# A helical minibinder against a bacterial rubrerythrin domain

The starting design was a 63-residue minibinder that rested its first and third helices against a bacterial rubrerythrin diiron-binding domain-containing protein.

Target sequence: MPKFFNAVEVIDMGIKKEEKRRDFYGYAAEKFQEKDMKELFTKLRDWEKAHIEKFTEIKNGIDETKVTEYYQGEFDAYIKAATDDMLYQQISPEWFAKNVKEPLAAINYGMSFEKDAILFFSELIGYVISQSKDKLQQLINEEKKHLVYLAELKKKYQ

Starting design: NDDDELEEELQKIIIEAHILVRSDPNEKQLERFERMAERFLAKYPGNEGPRAKVRLLVEIVLV

The predicted pose of the binder on its target:
Amino acid sequence: MPKFFNAVEVIDMGIKKEEKRRDFYGYAAEKFQEKDMKELFTKLRDWEKAHIEKFTEIKNGIDETKVTEYYQGEFDAYIKAATDDMLYQQISPEWFAKNVKEPLAAINYGMSFEKDAILFFSELIGYVISQSKDKLQQLINEEKKHLVYLAELKKKYQ
Amino acid sequence: NDDDELEEELQKIIIEAHILVRSDPNEKQLERFERMAERFLAKYPGNEGPRAKVRLLVEIVLV
Repeated sequence: MPKFFNAVEVIDMGIKKEEKRRDFYGYAAEKFQEKDMKELFTKLRDWEKAHIEKFTEIKNGIDETKVTEYYQGEFDAYIKAATDDMLYQQISPEWFAKNVKEPLAAINYGMSFEKDAILFFSELIGYVISQSKDKLQQLINEEKKHLVYLAELKKKYQ
Repeated sequence: NDDDELEEELQKIIIEAHILVRSDPNEKQLERFERMAERFLAKYPGNEGPRAKVRLLVEIVLV
């Protein structure tokens, strides 16, 4: 049976991913004292916080009784397979302390998270109505910028 | 038919991209993914939406 997501559910999925990235970037900014690491991970944390606030406001302004935007059930299977990532669920101070010992590890995890976010939202944008597409495209464009910043930092720590 | 086959092949590429971005892929895995994408683009020259998506996936996976 096809299952559909409405725009509120899509935004919620994105918010949850952004919350985990915010937390991860905050842990990295606290742990690593190298100037370039602290500066970028602090900015990344703050950027994810701003995205969360923006999308929370957008979500809260939606009249759920009038939402007719739905996603196909095949999309739900893709989203579950593509985004059901225990790694996101595991992010905690304890997990970070055990798994992120060096700057390069933080950078590589951050790049993985940003790539996942770009793929997730790029998959969703094909299934939404035009009202939601601009919001998702803005999110994709910001996450691409984050990926580039991390990739550039990686060159310094390889 | 061709539309169903395209969608199945696109789904495989999407799933593989998601796996790769989570798993720290080595050079051989990345080369295999690029070949999957090249075959898709060669097989479906007129399908601009799916082609744009495959190009994005390659761009992101390889960063």

On binder helix 1, H18 and V21 lay against target L119, while R22 formed salt bridges with target D85 and D116 and hydrogen bonds to the backbone of A81 and A82. On helix 3, L57 and I60 also met target L119, and K53 paired with target E123. The backbone of binder V61 and V63 hydrogen-bonded to target K115.

All structures and binding outcomes here are computer predictions, not measurements. Each design was made from, and compared with, the best so far, called the template.

## 1. K53→N/V63→W

The K53→N/V63→W design was predicted to bind much more weakly. N53 reduced the salt bridge with target E123 to a hydrogen bond. W63 added contact with target V148, but binder V61 lost its bond to target K115. These modest changes do not readily explain so large a drop.

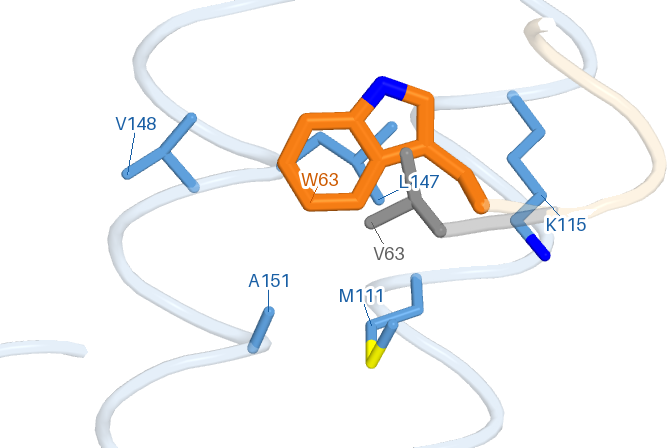
V63→W near target K115, L147 and V148, with the old side chain gray, the new one orange and target residues blue. Here and below, any dashes link polar atoms that lie close in one sampled model; some don't hold up in repeat predictions, and the text doesn't count them.

## 2. I14→L/R22→I

With I14→L/R22→I, the modelled interface deteriorated. L14 gained packing against target Y78 and E123. I22 still touched target D85 but could form neither arginine's salt bridges nor its side-chain hydrogen bonds, a loss that probably outweighed the gain.

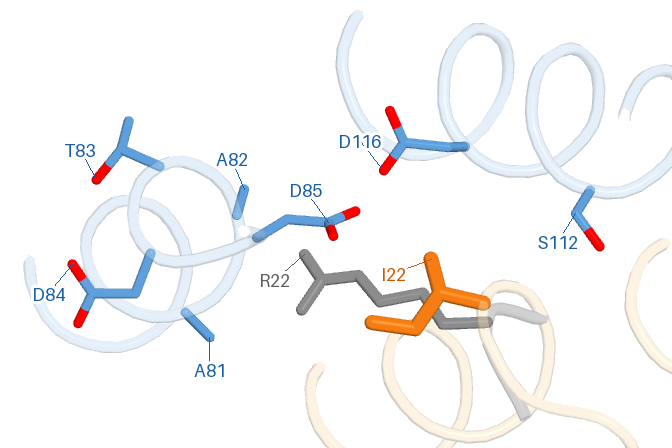
R22→I beside target A81, A82, D85 and D116.

## 3. V21→M/R22→K/I60→V

Together, V21→M/R22→K/I60→V were expected to hurt greatly. M21 lost the backbone hydrogen bond to target S112, whereas V60 kept isoleucine's partners. K22 held no stable contact despite its positive charge, suggesting that the site favors arginine's broad, hydrogen-bonding guanidinium group.

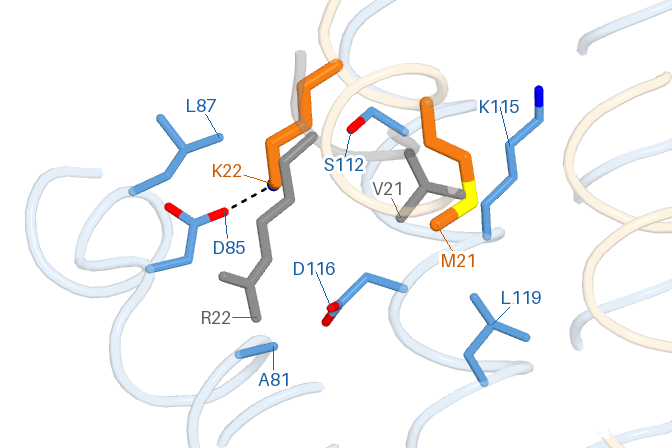
R22→K and V21→M near target D85, S112, D116 and L119.

## 4. H18→N/I60→Q

Predicted binding was far weaker after H18→N/I60→Q. The binder could not be placed reliably, so its new contacts were unknown. Both original residues had covered target L119, and polar amides may be poor partners for that hydrophobic side chain.

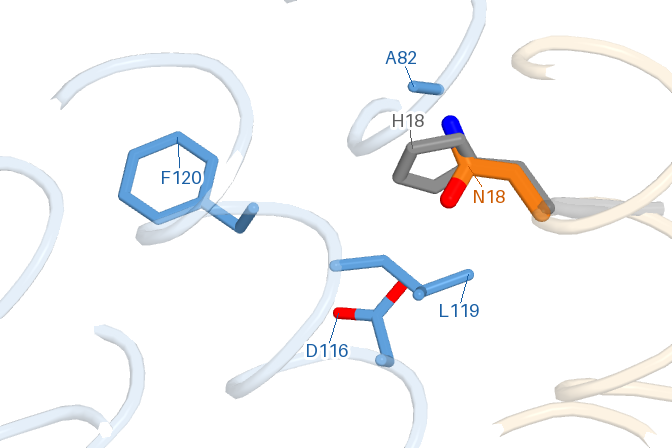
H18→N, laid onto the template's pose, near target L119 and F120.

## 5. R22→E/V63→K

The modelled interface deteriorated sharply with R22→E/V63→K, and no dependable binding arrangement emerged. In the template's orientation, E22 would face the like charges of target D85 and D116, and K63 would bring a charge to hydrophobic target L147. Either could have contributed.

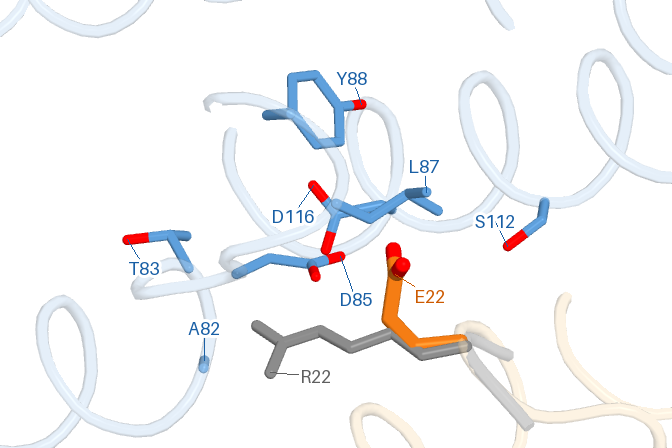
R22→E, superimposed on the template's pose, beside target D85 and D116.

## 6. Q11→F/L56→Y/I60→N

The combination Q11→F/L56→Y/I60→N was predicted to bind far more weakly. Its position on the target was uncertain. Q11 and L56 had been peripheral, whereas I60 had nestled against target K115, I118 and L119, making its polar replacement a plausible but unproven cause.

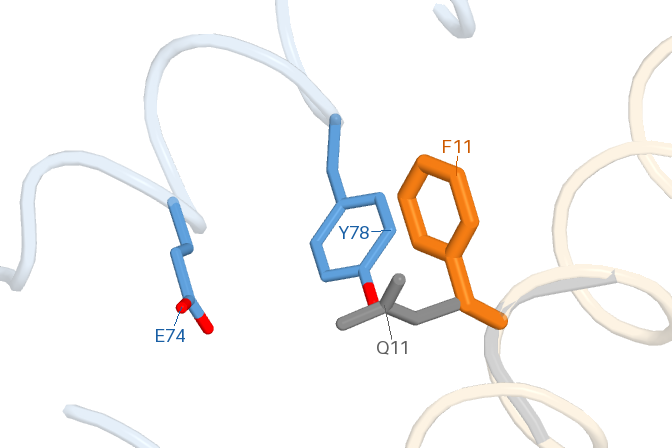
Q11→F, overlaid on the template's pose, near target E74 and Y78.

## 7. V21→I/L56→E

V21→I/L56→E left predicted binding about the same, and the template was retained. I21 preserved valine's contacts and added target D116, while E56 formed a salt bridge with target K144. Both mutations seemed tolerated, but the extra contacts brought no net benefit.

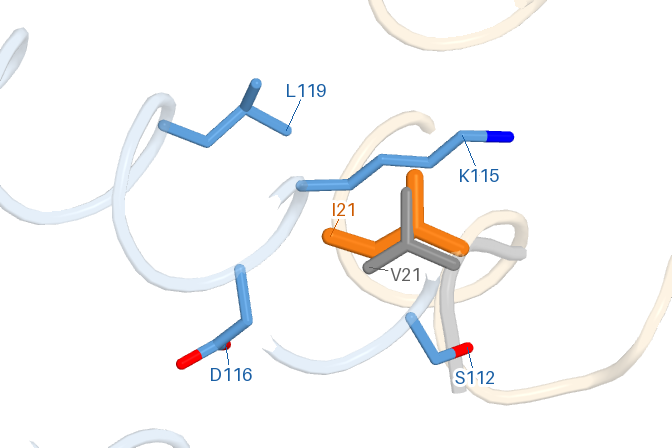
V21→I among target S112, K115, D116 and L119.

## 8. I14→V/R22→V

The pair I14→V/R22→V was expected to hurt. V14 met target Y78, but V22 only grazed target D85 and S112. As in design 2, a short hydrocarbon side chain apparently could not replace arginine's polar network.

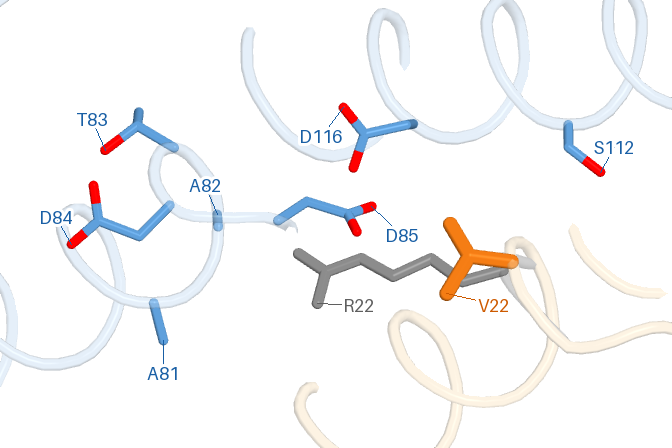
R22→V near target D85, S112 and D116.

## 9. Q11→F/R22→Y

Much weaker binding was predicted for Q11→F/R22→Y. No trustworthy placement was found. Tyrosine would forfeit the salt bridges of binder R22, although F11, shared with design 6, could also have been responsible.

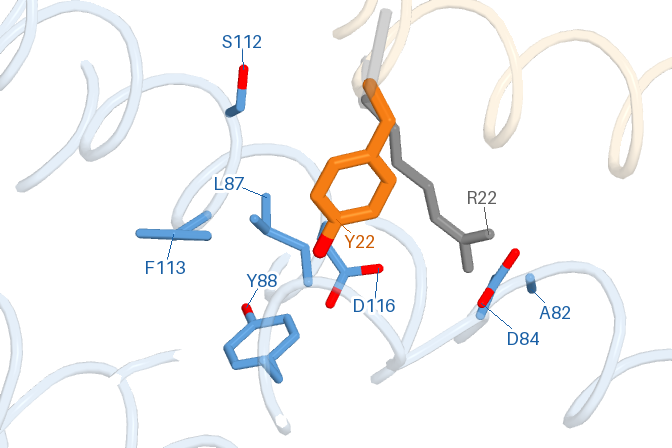
R22→Y with target L87, S112, F113 and D116.

## 10. Q11→R/L57→Y

With Q11→R/L57→Y, the modelled interface improved, and this design became the template. Q11 had only brushed target E74, whereas R11 lay against target A77. Y57 kept leucine's contact with target L119 and added a hydrogen bond to target E123, against which binder I14 now also packed. A ring bearing a hydroxyl plausibly suits this border between hydrophobic and acidic surface, though the two mutations' effects were not separated.

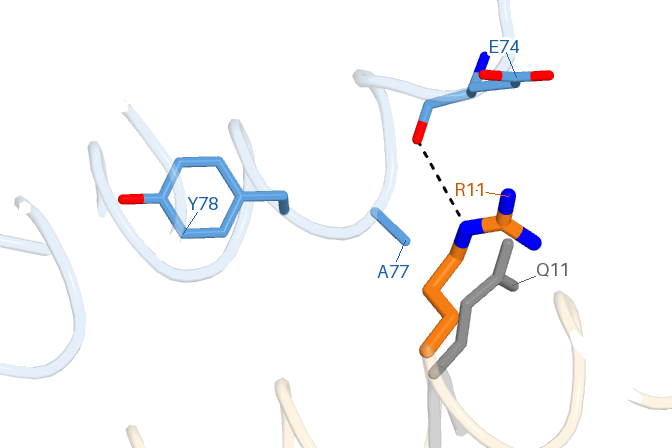
Q11→R beside target E74, A77 and Y78.

## 11. A17→W/Y57→L/V63→L

The A17→W/Y57→L/V63→L design was predicted to bind more weakly. Where alanine had scarcely reached the target, W17 pressed against its K115, D116 and L119. The binder shifted, perhaps to accommodate the ring, and its H18 left target L119. Hydrogen bonds from positions 21, 57 and 63 to target S112, E123 and K115, respectively, also disappeared.

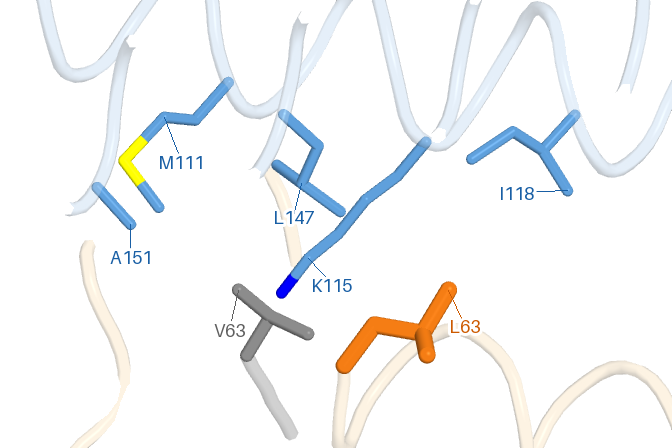
V63→L near target K115, I118 and L147.

## 12. I14→V/I15→A

Shortening two side chains through I14→V/I15→A was expected to hurt. V14 touched target Y78 instead of E123, and A15 lost isoleucine's hold on target A77. The smaller residues probably left this face of helix 1 less well packed.

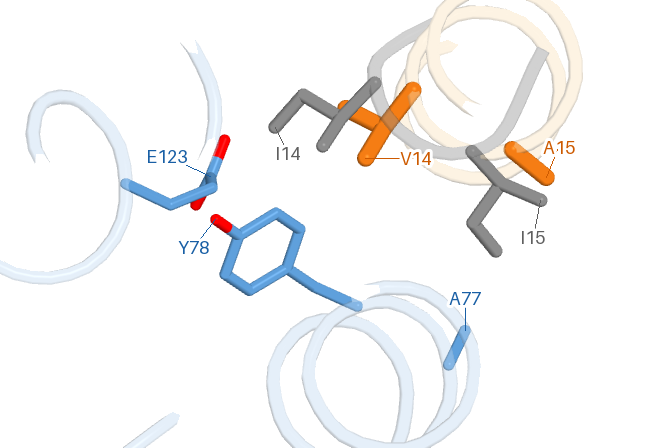
I14→V and I15→A beside target A77, Y78 and E123.

## 13. I15→L/V21→F/I60→L

After I15→L/V21→F/I60→L, the modelled interface deteriorated severely. The binder moved: L15 met target A81 instead of A77, F21 lost the backbone bond to target S112, and L60 lacked contact with target L147. Binder R22 also lost its bond to target A81. All three replacements were hydrophobic, so the likely problem was shape.

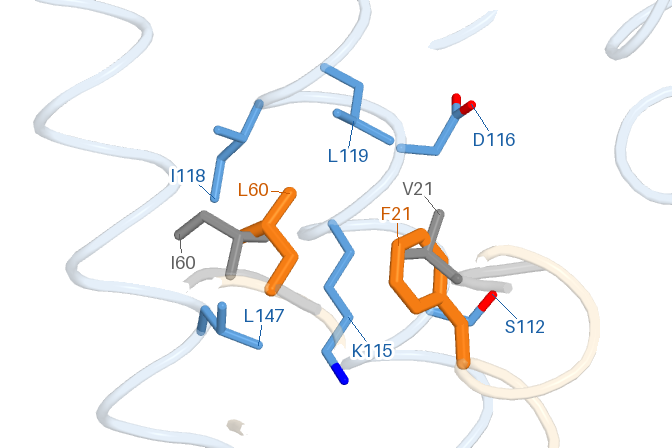
I60→L and V21→F near target S112, K115, I118 and L119.

## 14. D4→A/H18→F/V63→A

The D4→A/H18→F/V63→A design was predicted to bind much more tightly and became the template, retaining R11 and Y57. H18 had touched target L119 and F120; F18 kept both and also reached A81, A82 and E123, bridging two target helices. Nearby, binder I15 gained target Y78 and A81, and R11 gained target F75.

Position 4 made no lasting contact before or after, and A63 preserved valine's interactions. A nonpolar ring filling a largely hydrophobic site is therefore the likeliest explanation, although no design isolated F18.

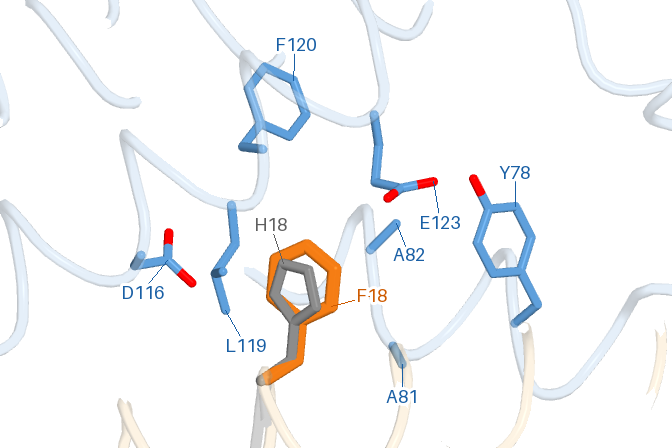
H18→F among target A81, A82, L119, F120 and E123.

## 15. F18→Y/R22→Y/A63→W

F18→Y/R22→Y/A63→W was expected to hurt considerably. In a shifted pose, Y18 hydrogen-bonded to target D85 and left L119 and F120, possibly because its hydroxyl needed a polar partner. Y22 had a hydrogen bond to target D116 in place of the salt bridge. Wider packing by Y22 and W63 did not compensate.

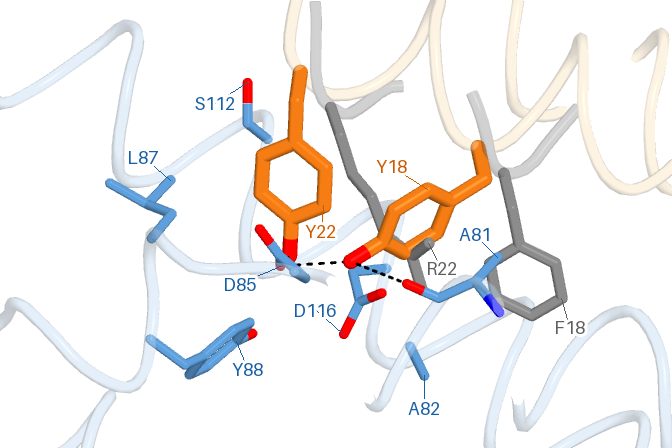
R22→Y and F18→Y near target A82, D85, L87 and D116.

## 16. V61→Q/A63→W

Weaker binding was predicted for V61→Q/A63→W. Q61 lost the backbone hydrogen bond to target K115, while W63 kept its own and spread onto target V148 and A151. The end of helix 3 may have sat less favorably despite the added contact.

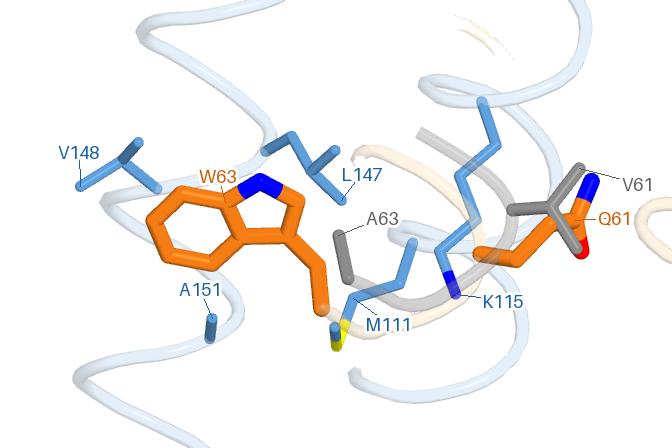
A63→W and V61→Q beside target K115, L147, V148 and A151.

## 17. K53→H/Y57→M/A63→F

K53→H/Y57→M/A63→F was expected to make little difference and was not carried forward. H53 replaced the salt bridge to target E123 with a hydrogen bond, M57 kept only target L119, and binder V61 lost its bond to target K115. F63 added packing against target M111, V148 and A151, which may have offset those losses.

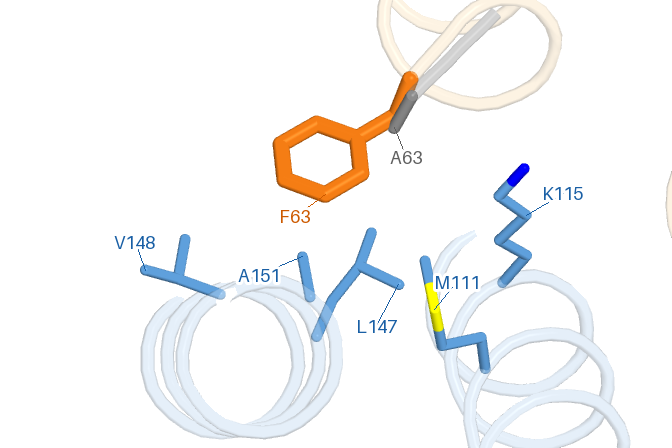
A63→F among target M111, L147, V148 and A151.

## 18. R22→I/I60→V

The modelled interface deteriorated with R22→I/I60→V. V60 retained isoleucine's partners, but I22 exchanged the bonds to target A81 and D116 for simple contact with D85. Binder R11 and I15 also lost packing, suggesting that arginine helped seat helix 1.

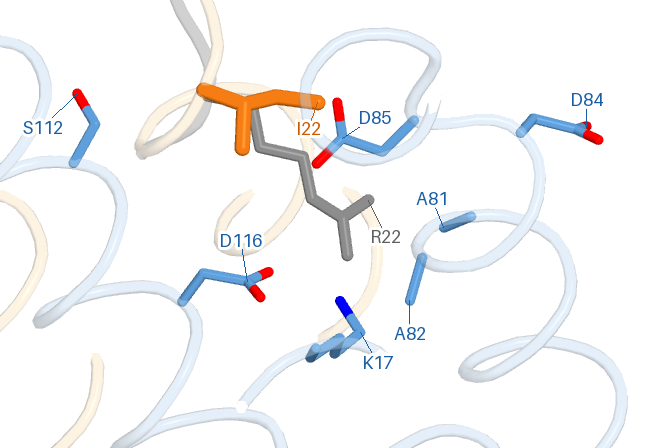
R22→I near target A81, D85 and D116.

## 19. R22→E/L56→Q

With R22→E/L56→Q, the binder was predicted to bind far more weakly. Q56 gained a hydrogen bond to target S122, but E22 put a negative charge beside target D116. Repulsion in place of a salt bridge may explain why binder I15 and F18 lost contact with target A77 and A81, respectively.

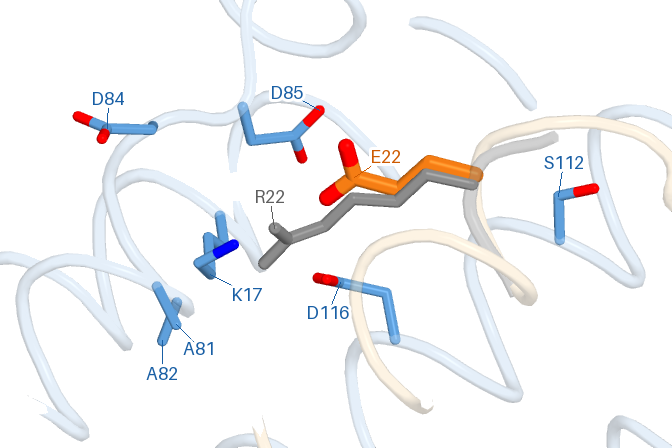
R22→E beside target K17, A81, D85 and D116.

## The final design and what the target favors

Design 14 was the best overall. It carried D4→A/Q11→R/H18→F/L57→Y/V63→A, had a confidently modelled interface, and was predicted to bind much more tightly than the starting design.

Final sequence: NDDAELEEELRKIIIEAFILVRSDPNEKQLERFERMAERFLAKYPGNEGPRAKVRLYVEIVLA

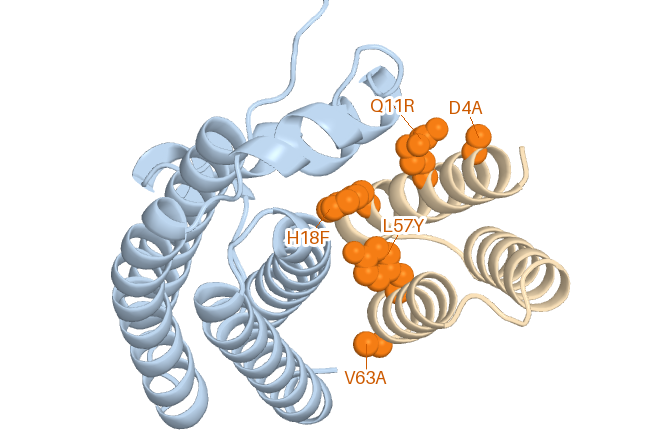
The final complex, with the target pale blue, the binder pale orange and side chains differing from the start as orange spheres.

Because mutations always came in groups, preferences at single positions remain inferences. The predictions favored hydrophobic cover around target L119: phenylalanine at binder position 18, valine or isoleucine at 21, and isoleucine at 60. Binder R11, I14 and I15 extended the packing along the target from F75 to A81.

Polar contacts bordered this core. The most consistent preference was for binder R22, which bonded to target D116 and the A81 backbone; every design replacing it fared worse, even with lysine. Binder K53 and Y57 engaged target E123, though histidine and methionine were tolerated there alongside F63. At position 63, alanine sufficed to touch target L147 while the backbone bonded to target K115.

The predictions argued against an acidic residue at binder position 22, polar residues at 18 or 60, and shortening 14 and 15 together. Designs with large rings at 17 or 21, phenylalanine at 11 or tryptophan at 63 also lost ground. Added contact was favored only where the binder kept its pose and its arginine anchor.